# An antibody Fv against a Pirellulaceae acetyltransferase

Target acetyltransferase: MMARQHCHMVNTTEPRAAKLRCSILKELFGSGGDSVWLEPPFRCDNGTNIYLGEKVYFNFDCVILDVCEVRIGNKVFIAPGVHIYAATHPLDAN

Starting Fv, with VH and VL each numbered sequentially: VH: QVQLQQSGAELVRPGTSVKVSCKASGYSFEFSPMEWIKQRPGQGLEWIGVIELIQDNTNYNEKFRVKATLTADKSSSTAYMQLSSLTSDDSAVYFCARNPPEYWGQGTLVTVSA VL: DIVMTQAAPSVPVTPGESVSISCRSSKSFPPELLSFGLFWFLQRPGQSPQVLIYRVSKRHSGVPDRFSGSGSGTAFTLRISRVEAEDVGVYYCMQIYDDLGTFGSGTRLEIK

In silico complex, binder last:
Amino acid sequence: MMARQHCHMVNTTEPRAAKLRCSILKELFGSGGDSVWLEPPFRCDNGTNIYLGEKVYFNFDCVILDVCEVRIGNKVFIAPGVHIYAATHPLDAN
Amino acid sequence: QVQLQQSGAELVRPGTSVKVSCKASGYSFEFSPMEWIKQRPGQGLEWIGVIELIQDNTNYNEKFRVKATLTADKSSSTAYMQLSSLTSDDSAVYFCARNPPEYWGQGTLVTVSA
Amino acid sequence: DIVMTQAAPSVPVTPGESVSISCRSSKSFPPELLSFGLFWFLQRPGQSPQVLIYRVSKRHSGVPDRFSGSGSGTAFTLRISRVEAEDVGVYYCMQIYDDLGTFGSGTRLEIK
């Protein structure tokens, strides 16, 4: 799944195109896309590493760098401009 | 299981109003818009409008903007469509459908007779 | 407003044969957006419509693989191979791209 393409599609819908956005969002996340509400714009790396509980709400300008898994619980309301960076690997000694 | 259970058939007189209900279960009611569709006997499907509950928006087919009023009760997970100033042209089966429209109610027959 | 046209109001078919049902939109949709807003439904006599195809070509759960969808731009096709008696009914296309829902006029499948 190409998260950049899905995010672009969500971000270019008309402000009142809730039906189309709901259809796109069902395909974006690793789980929870059937009960999510999202105000564009939104950006993420993979989408499929984001696991949502039920009834998660994203306000506008959110960014999730889901290189590693991101798990969000039920009934979470995410404020405008929240950035989540799950992008690190452990630094290992050889 | 997603289910949409509509209220029963209505026999009403011209010039009155009727309110059809659609009770949803098996999904997060307010997170999916609810659509309404009209079908006259022997005719095709005609889109009436949609209600969206996160921002409390409605959007209507212009043909129905004065005829229909869409509301919902989040606490009972029930969507409603009220039809006003009924005429014989309003006699039809009316469906609710969850968006994306993968699940439909069973339909409510409204009969307007003088 | 976007108009969805199904030019054939009915299509007769012999059981076991294949049939195609066409749907055309009055407006071309960007290819990447169209796949999320184009649906096909079957309405059997006395029943509510049931979804067959979403995203132009994806079969809904439980739909036999003899149903397939295709298309782009303004032209879309539902194909039914090896038609069976239970396939009788009216087939509708629908788009949700413009936040208004628009149905095609319907095509009745009739067994000869």

Every structure and outcome here reflects how a predictive model saw the interface, and none was measured in a lab.

## Around target Lys19 and Trp37

Step 1 changed VH glutamate 35 to glutamine and VL leucine 33 to lysine. The glutamate had formed a salt bridge with target Lys19, and the leucine had rested against target Met9. The result was a large predicted loss, with no reliable pose. Removing the charge pair or putting a charge beside methionine could each have been responsible.

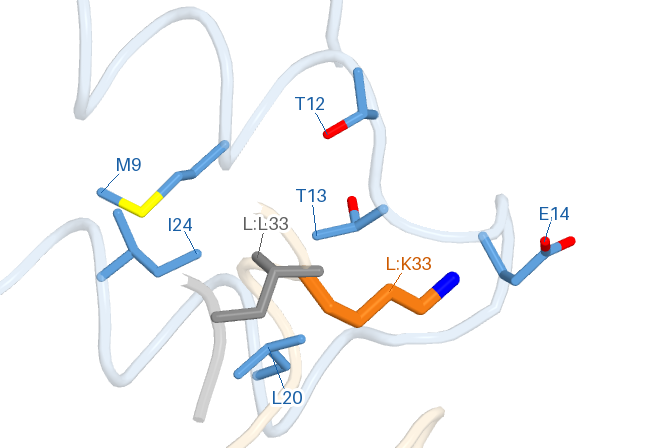
VL leucine 33 to lysine, overlaid on the earlier pose near target Met9 and Leu20, with the old side chain gray, the new one orange and the target blue. Dashes in these pictures mark polar contacts in a single prediction; the text goes by what most predictions agree on, which may be fewer bonds.

Step 2 changed VH phenylalanine 31 to glutamate. The ring had lain against target Ser35, Val36, Trp37, Lys55 and Val56. This variant was far inferior by the score and could not be placed confidently. A carboxylate was probably a poor substitute for a broad nonpolar face.

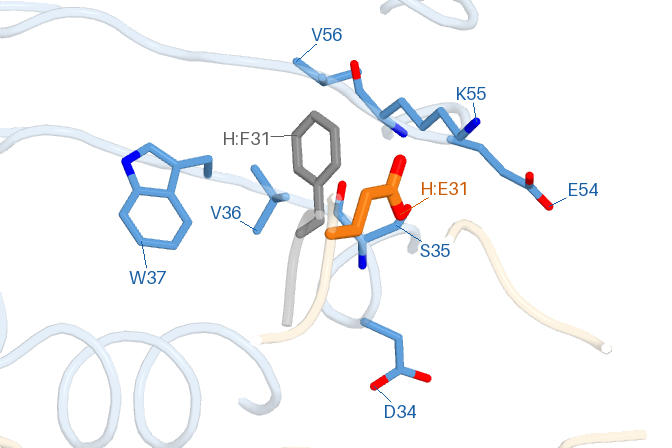
VH phenylalanine 31 to glutamate, overlaid on the earlier pose beside target Val36, Trp37 and Lys55.

In step 3, VH asparagine 99 to aspartate altered a CDR-H3 residue that touched target Lys19 and hydrogen-bonded to its backbone. Binding was predicted to be weaker, and the pose became uncertain. Aspartate lacks the amide's hydrogen-bond donor, and its charge may have been hard to bury.

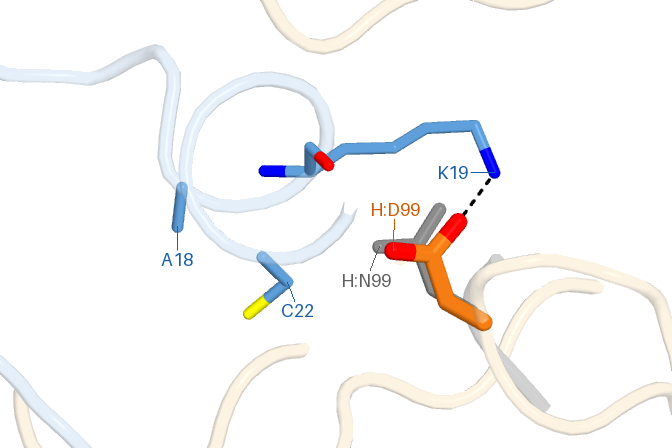
VH asparagine 99 to aspartate, with target Ala18, Lys19 and Cys22.

Step 4, VL glycine 101 to leucine, involved a CDR-L3 position that only grazed target Lys19. It was predicted to destabilize the complex greatly, and no dependable pose emerged. Leucine may have been too bulky for the space near the lysine.

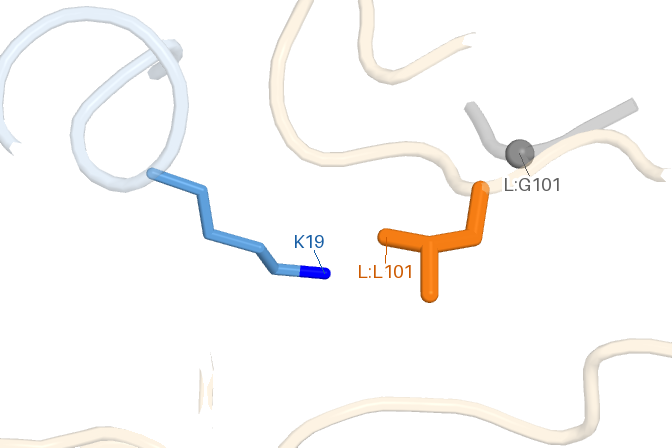
VL glycine 101 to leucine, with target Lys19.

## CDR-H3 and the helix carrying target Ser23

Step 5 changed VH proline 100 to asparagine, where the proline had sat against target Cys22, Ser23 and Lys26. A predicted gain made this the working design. The asparagine hydrogen-bonded to target Ser23 and the Lys19 backbone, taking over the Lys19 contacts of VH Asn99. VH Arg98 also no longer lay close to the like-charged target Lys26. The polar bonds and reduced repulsion probably helped.

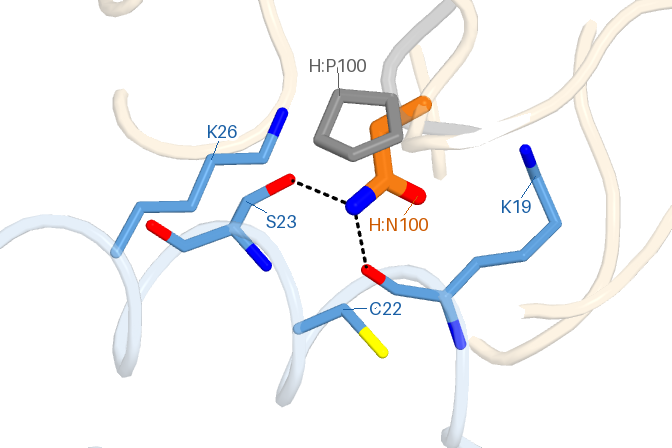
VH proline 100 to asparagine, with target Lys19, Cys22, Ser23 and Lys26.

Step 6 paired VH asparagine 100 to tyrosine with VL arginine 55 to tyrosine. The asparagine had made the hydrogen bonds just described, and the arginine a salt bridge with target Glu27. The pair was inferior by the score. Both rings touched target Ser23, VL Tyr55 bonded to its backbone, and VL Lys58 paired with Glu27. These contacts apparently did not repay those surrendered.

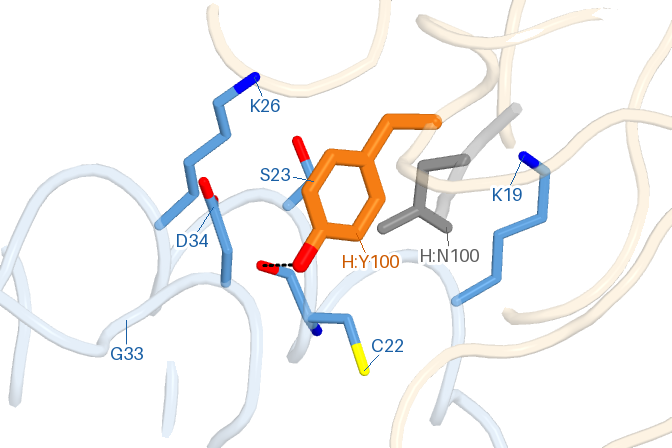
VH asparagine 100 to tyrosine, with target Lys19, Ser23 and Lys26.

## Nonpolar contacts of CDR-H1 and CDR-H2

Step 7 combined VH proline 33 to tyrosine with VH isoleucine 54 to tyrosine. The proline had touched target Lys19 and Cys22, and the isoleucine target Trp37. Predicted binding weakened sharply, leaving no trustworthy pose. Either large ring may have crowded the interface.

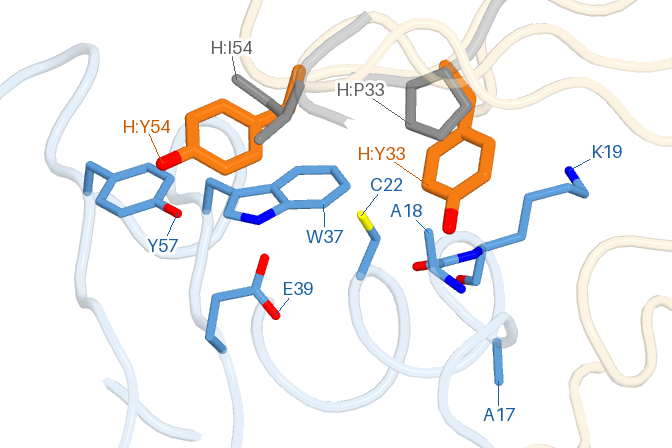
VH isoleucine 54 and proline 33 to tyrosine, overlaid on the earlier pose near target Lys19, Cys22 and Trp37.

Step 8 changed VH phenylalanine 31 to glutamine and, in the framework, VL tyrosine 54 to histidine. The phenylalanine had covered the target patch around Trp37, and the tyrosine had leaned on target Glu27. The predicted loss was large, and the pose unresolved. As in step 2, losing the VH ring was a plausible cause, though the histidine could have contributed.

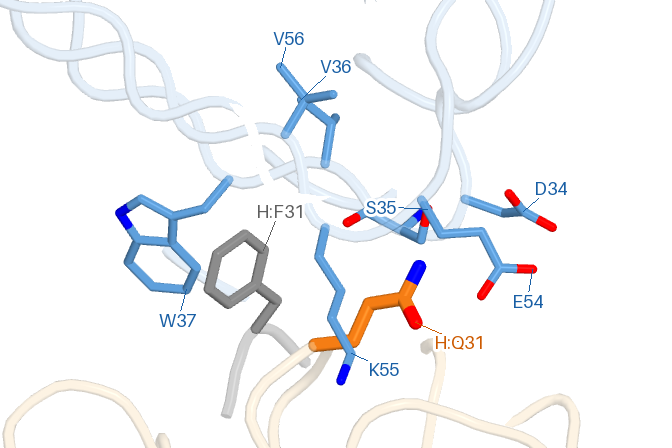
VH phenylalanine 31 to glutamine, overlaid on the earlier pose beside target Val36, Trp37 and Lys55.

## The CDR3 loops and target residues 14 to 27

Step 9 introduced VH asparagine 100 to valine and VL glycine 37 to serine. The asparagine had bonded to target Ser23 and Lys19, while the glycine had brushed target Leu20. The variant was predicted to bind more weakly. Valine lay against target Ser23 and Lys26 without hydrogen bonds, and the serine found no lasting partner. VH Arg98 again approached Lys26, so the effects of step 5 may have been undone.

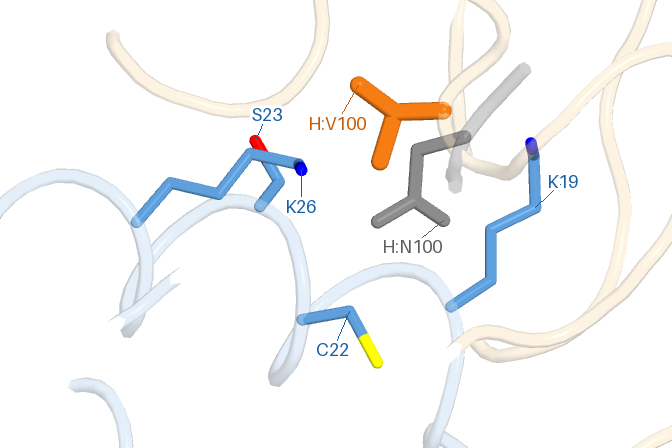
VH asparagine 100 to valine, with target Lys19, Ser23 and Lys26.

Step 10 changed VL aspartate 99 to arginine and VL leucine 100 to asparagine. The aspartate had formed a salt bridge with target Arg16, and the leucine had just reached target Lys19. Together they were predicted to destabilize the complex. Neither new residue held a steady contact, and VL Asp98 left target Glu14 and Ala17. Reversing the charge opposite Arg16 was a likely contributor.

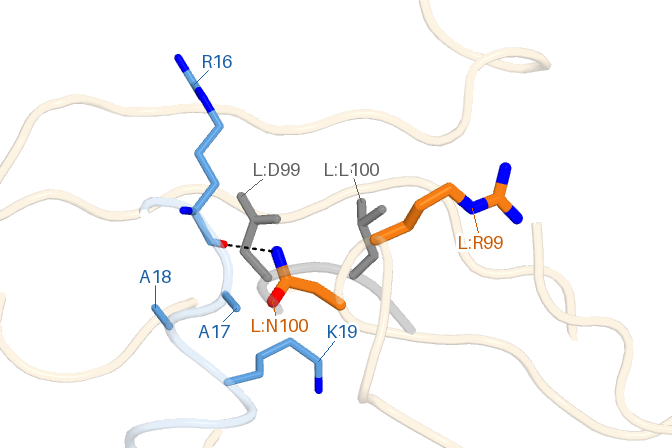
VL aspartate 99 to arginine and leucine 100 to asparagine near target Arg16 and Lys19, with the earlier binder overlaid on the new pose.

Step 11 combined VL arginine 55 to tyrosine with VL aspartate 98 to glutamate. The arginine had paired with target Glu27, and the aspartate had touched target Glu14 and Ala17, with a backbone bond to Leu20. The outcome was a predicted loss. The tyrosine behaved as in step 6, while the glutamate kept the backbone bond but brought its charge close to target Glu14. That repulsion or the missing arginine could explain the result.

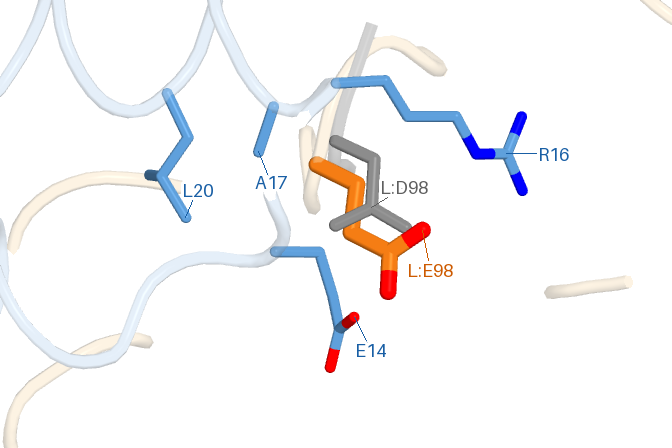
VL aspartate 98 to glutamate, with target Glu14, Ala17 and Leu20.

## CDR-H2 and the flanking loops

Step 12 made one replacement, VH isoleucine 54 to phenylalanine, at a position touching target Trp37. It was inferior to the working design by the score. The ring reached target Tyr57 and Phe77 as well, but VH Asn100 lost packing against target Lys19, as did VL Phe36 against Ser23. The extra bulk may have shifted the fit elsewhere.

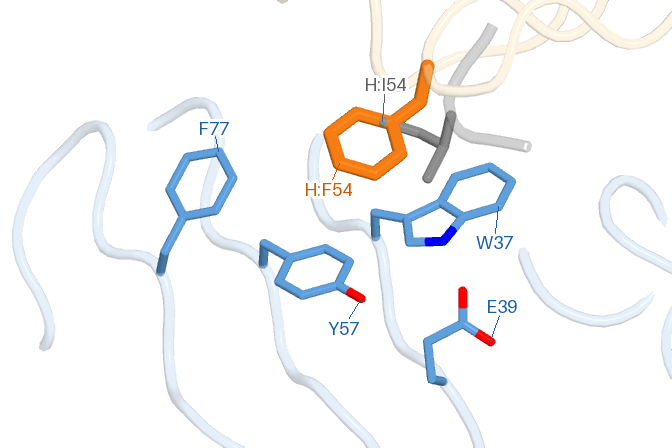
VH isoleucine 54 to phenylalanine, with target Trp37, Tyr57 and Phe77.

Step 13 changed VH glutamate 30 to aspartate and VL phenylalanine 36 to tyrosine. The glutamate had no stable contact, while the phenylalanine had touched target His6, Met9, Ser23 and Ile24. The pair was predicted to bind more tightly, and both were carried forward. Tyrosine gave up the Ser23 contacts but added a hydrogen bond to His6, and the aspartate skimmed target Lys55. The hydroxyl may have helped, although neither replacement was tried alone.

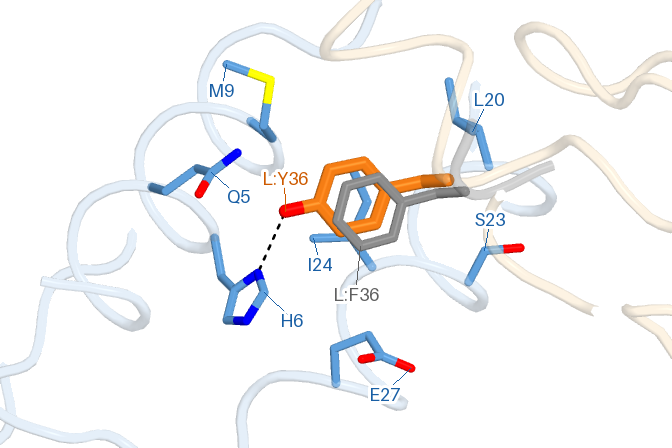
VL phenylalanine 36 to tyrosine, with target His6, Met9 and Ile24.

Step 14 joined VH glutamine 55 to lysine with VL glycine 101 to serine. The glutamine had touched target Trp37 and hydrogen-bonded to Glu39, while the glycine had grazed target Lys19. Predicted to stabilize the complex, this variant became the working design. The lysine stayed against Trp37 and formed a salt bridge with Glu39. The serine, much smaller than the leucine of step 4, hydrogen-bonded to target Lys19, which VH Asn99 released. Either new bond could have supplied the gain.

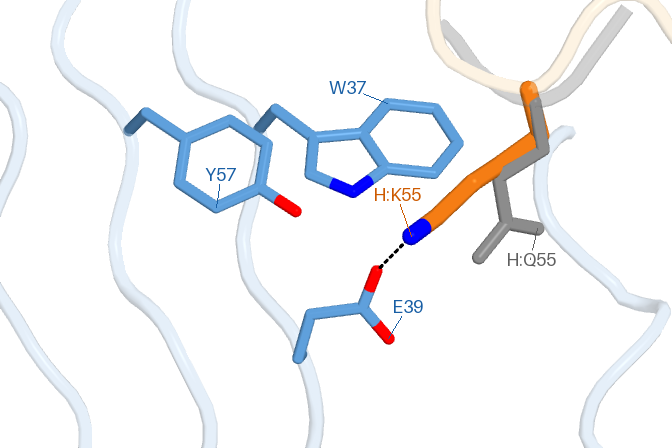
VH glutamine 55 to lysine, with target Trp37, Glu39 and Tyr57.

Step 15, VL histidine 60 to phenylalanine, concerned a CDR-L2 residue with no persistent target contact. It gave a predicted loss. The phenylalanine also stayed clear of the target, and VH Val50 lost its contact with target Lys19. The contacts offered no clear explanation.

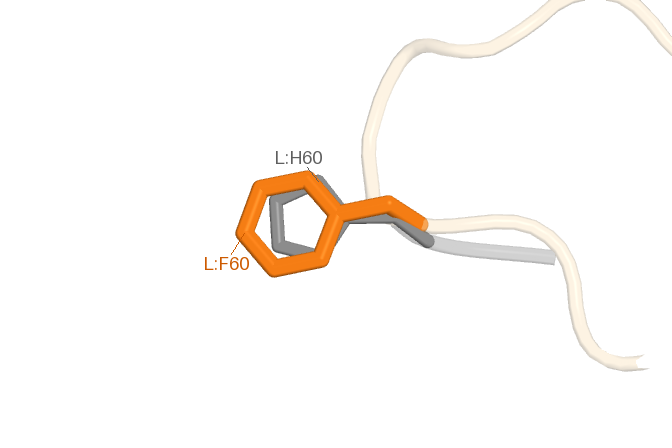
VL histidine 60 to phenylalanine, with no target residue near enough to draw.

## What the target wants

The best design came from step 14 and carried VH Asp30, Lys55 and Asn100 with VL Tyr36 and Ser101. It was far superior to the start by the score, with a confidently predicted interface.

Final sequences: VH: QVQLQQSGAELVRPGTSVKVSCKASGYSFDFSPMEWIKQRPGQGLEWIGVIELIKDNTNYNEKFRVKATLTADKSSSTAYMQLSSLTSDDSAVYFCARNNPEYWGQGTLVTVSA VL: DIVMTQAAPSVPVTPGESVSISCRSSKSFPPELLSYGLFWFLQRPGQSPQVLIYRVSKRHSGVPDRFSGSGSGTAFTLRISRVEAEDVGVYYCMQIYDDLSTFGSGTRLEIK

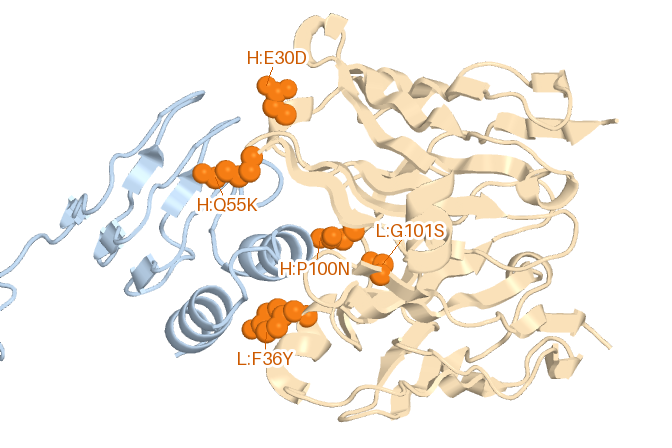
The whole final complex, with the target pale blue, the binder pale orange and side chains that differ from the start as orange spheres.

The predictions favored nonpolar cover around target Trp37, from an aromatic VH Phe31 and a moderately sized VH Ile54. They also favored a hydrogen-bonding amide at VH 100, facing target Ser23, and a neutral residue at VH 99.

Other preferences rested on paired replacements and were less certain. Target Lys19 suited an acid at VH 35 and a small polar residue at VL 101. Target Arg16 suited an acid at VL 99, while Glu27 and Glu39 suited bases at VL 55 and VH 55. The helical patch at target His6 and Met9 suited VL Tyr36 and Leu33.

The predictions argued against polar substitutes for VH Phe31, like charges facing target Glu14 or Arg16, and added bulk at VL 101, VH 54 and possibly VH 33, even where a larger side chain touched more of the target.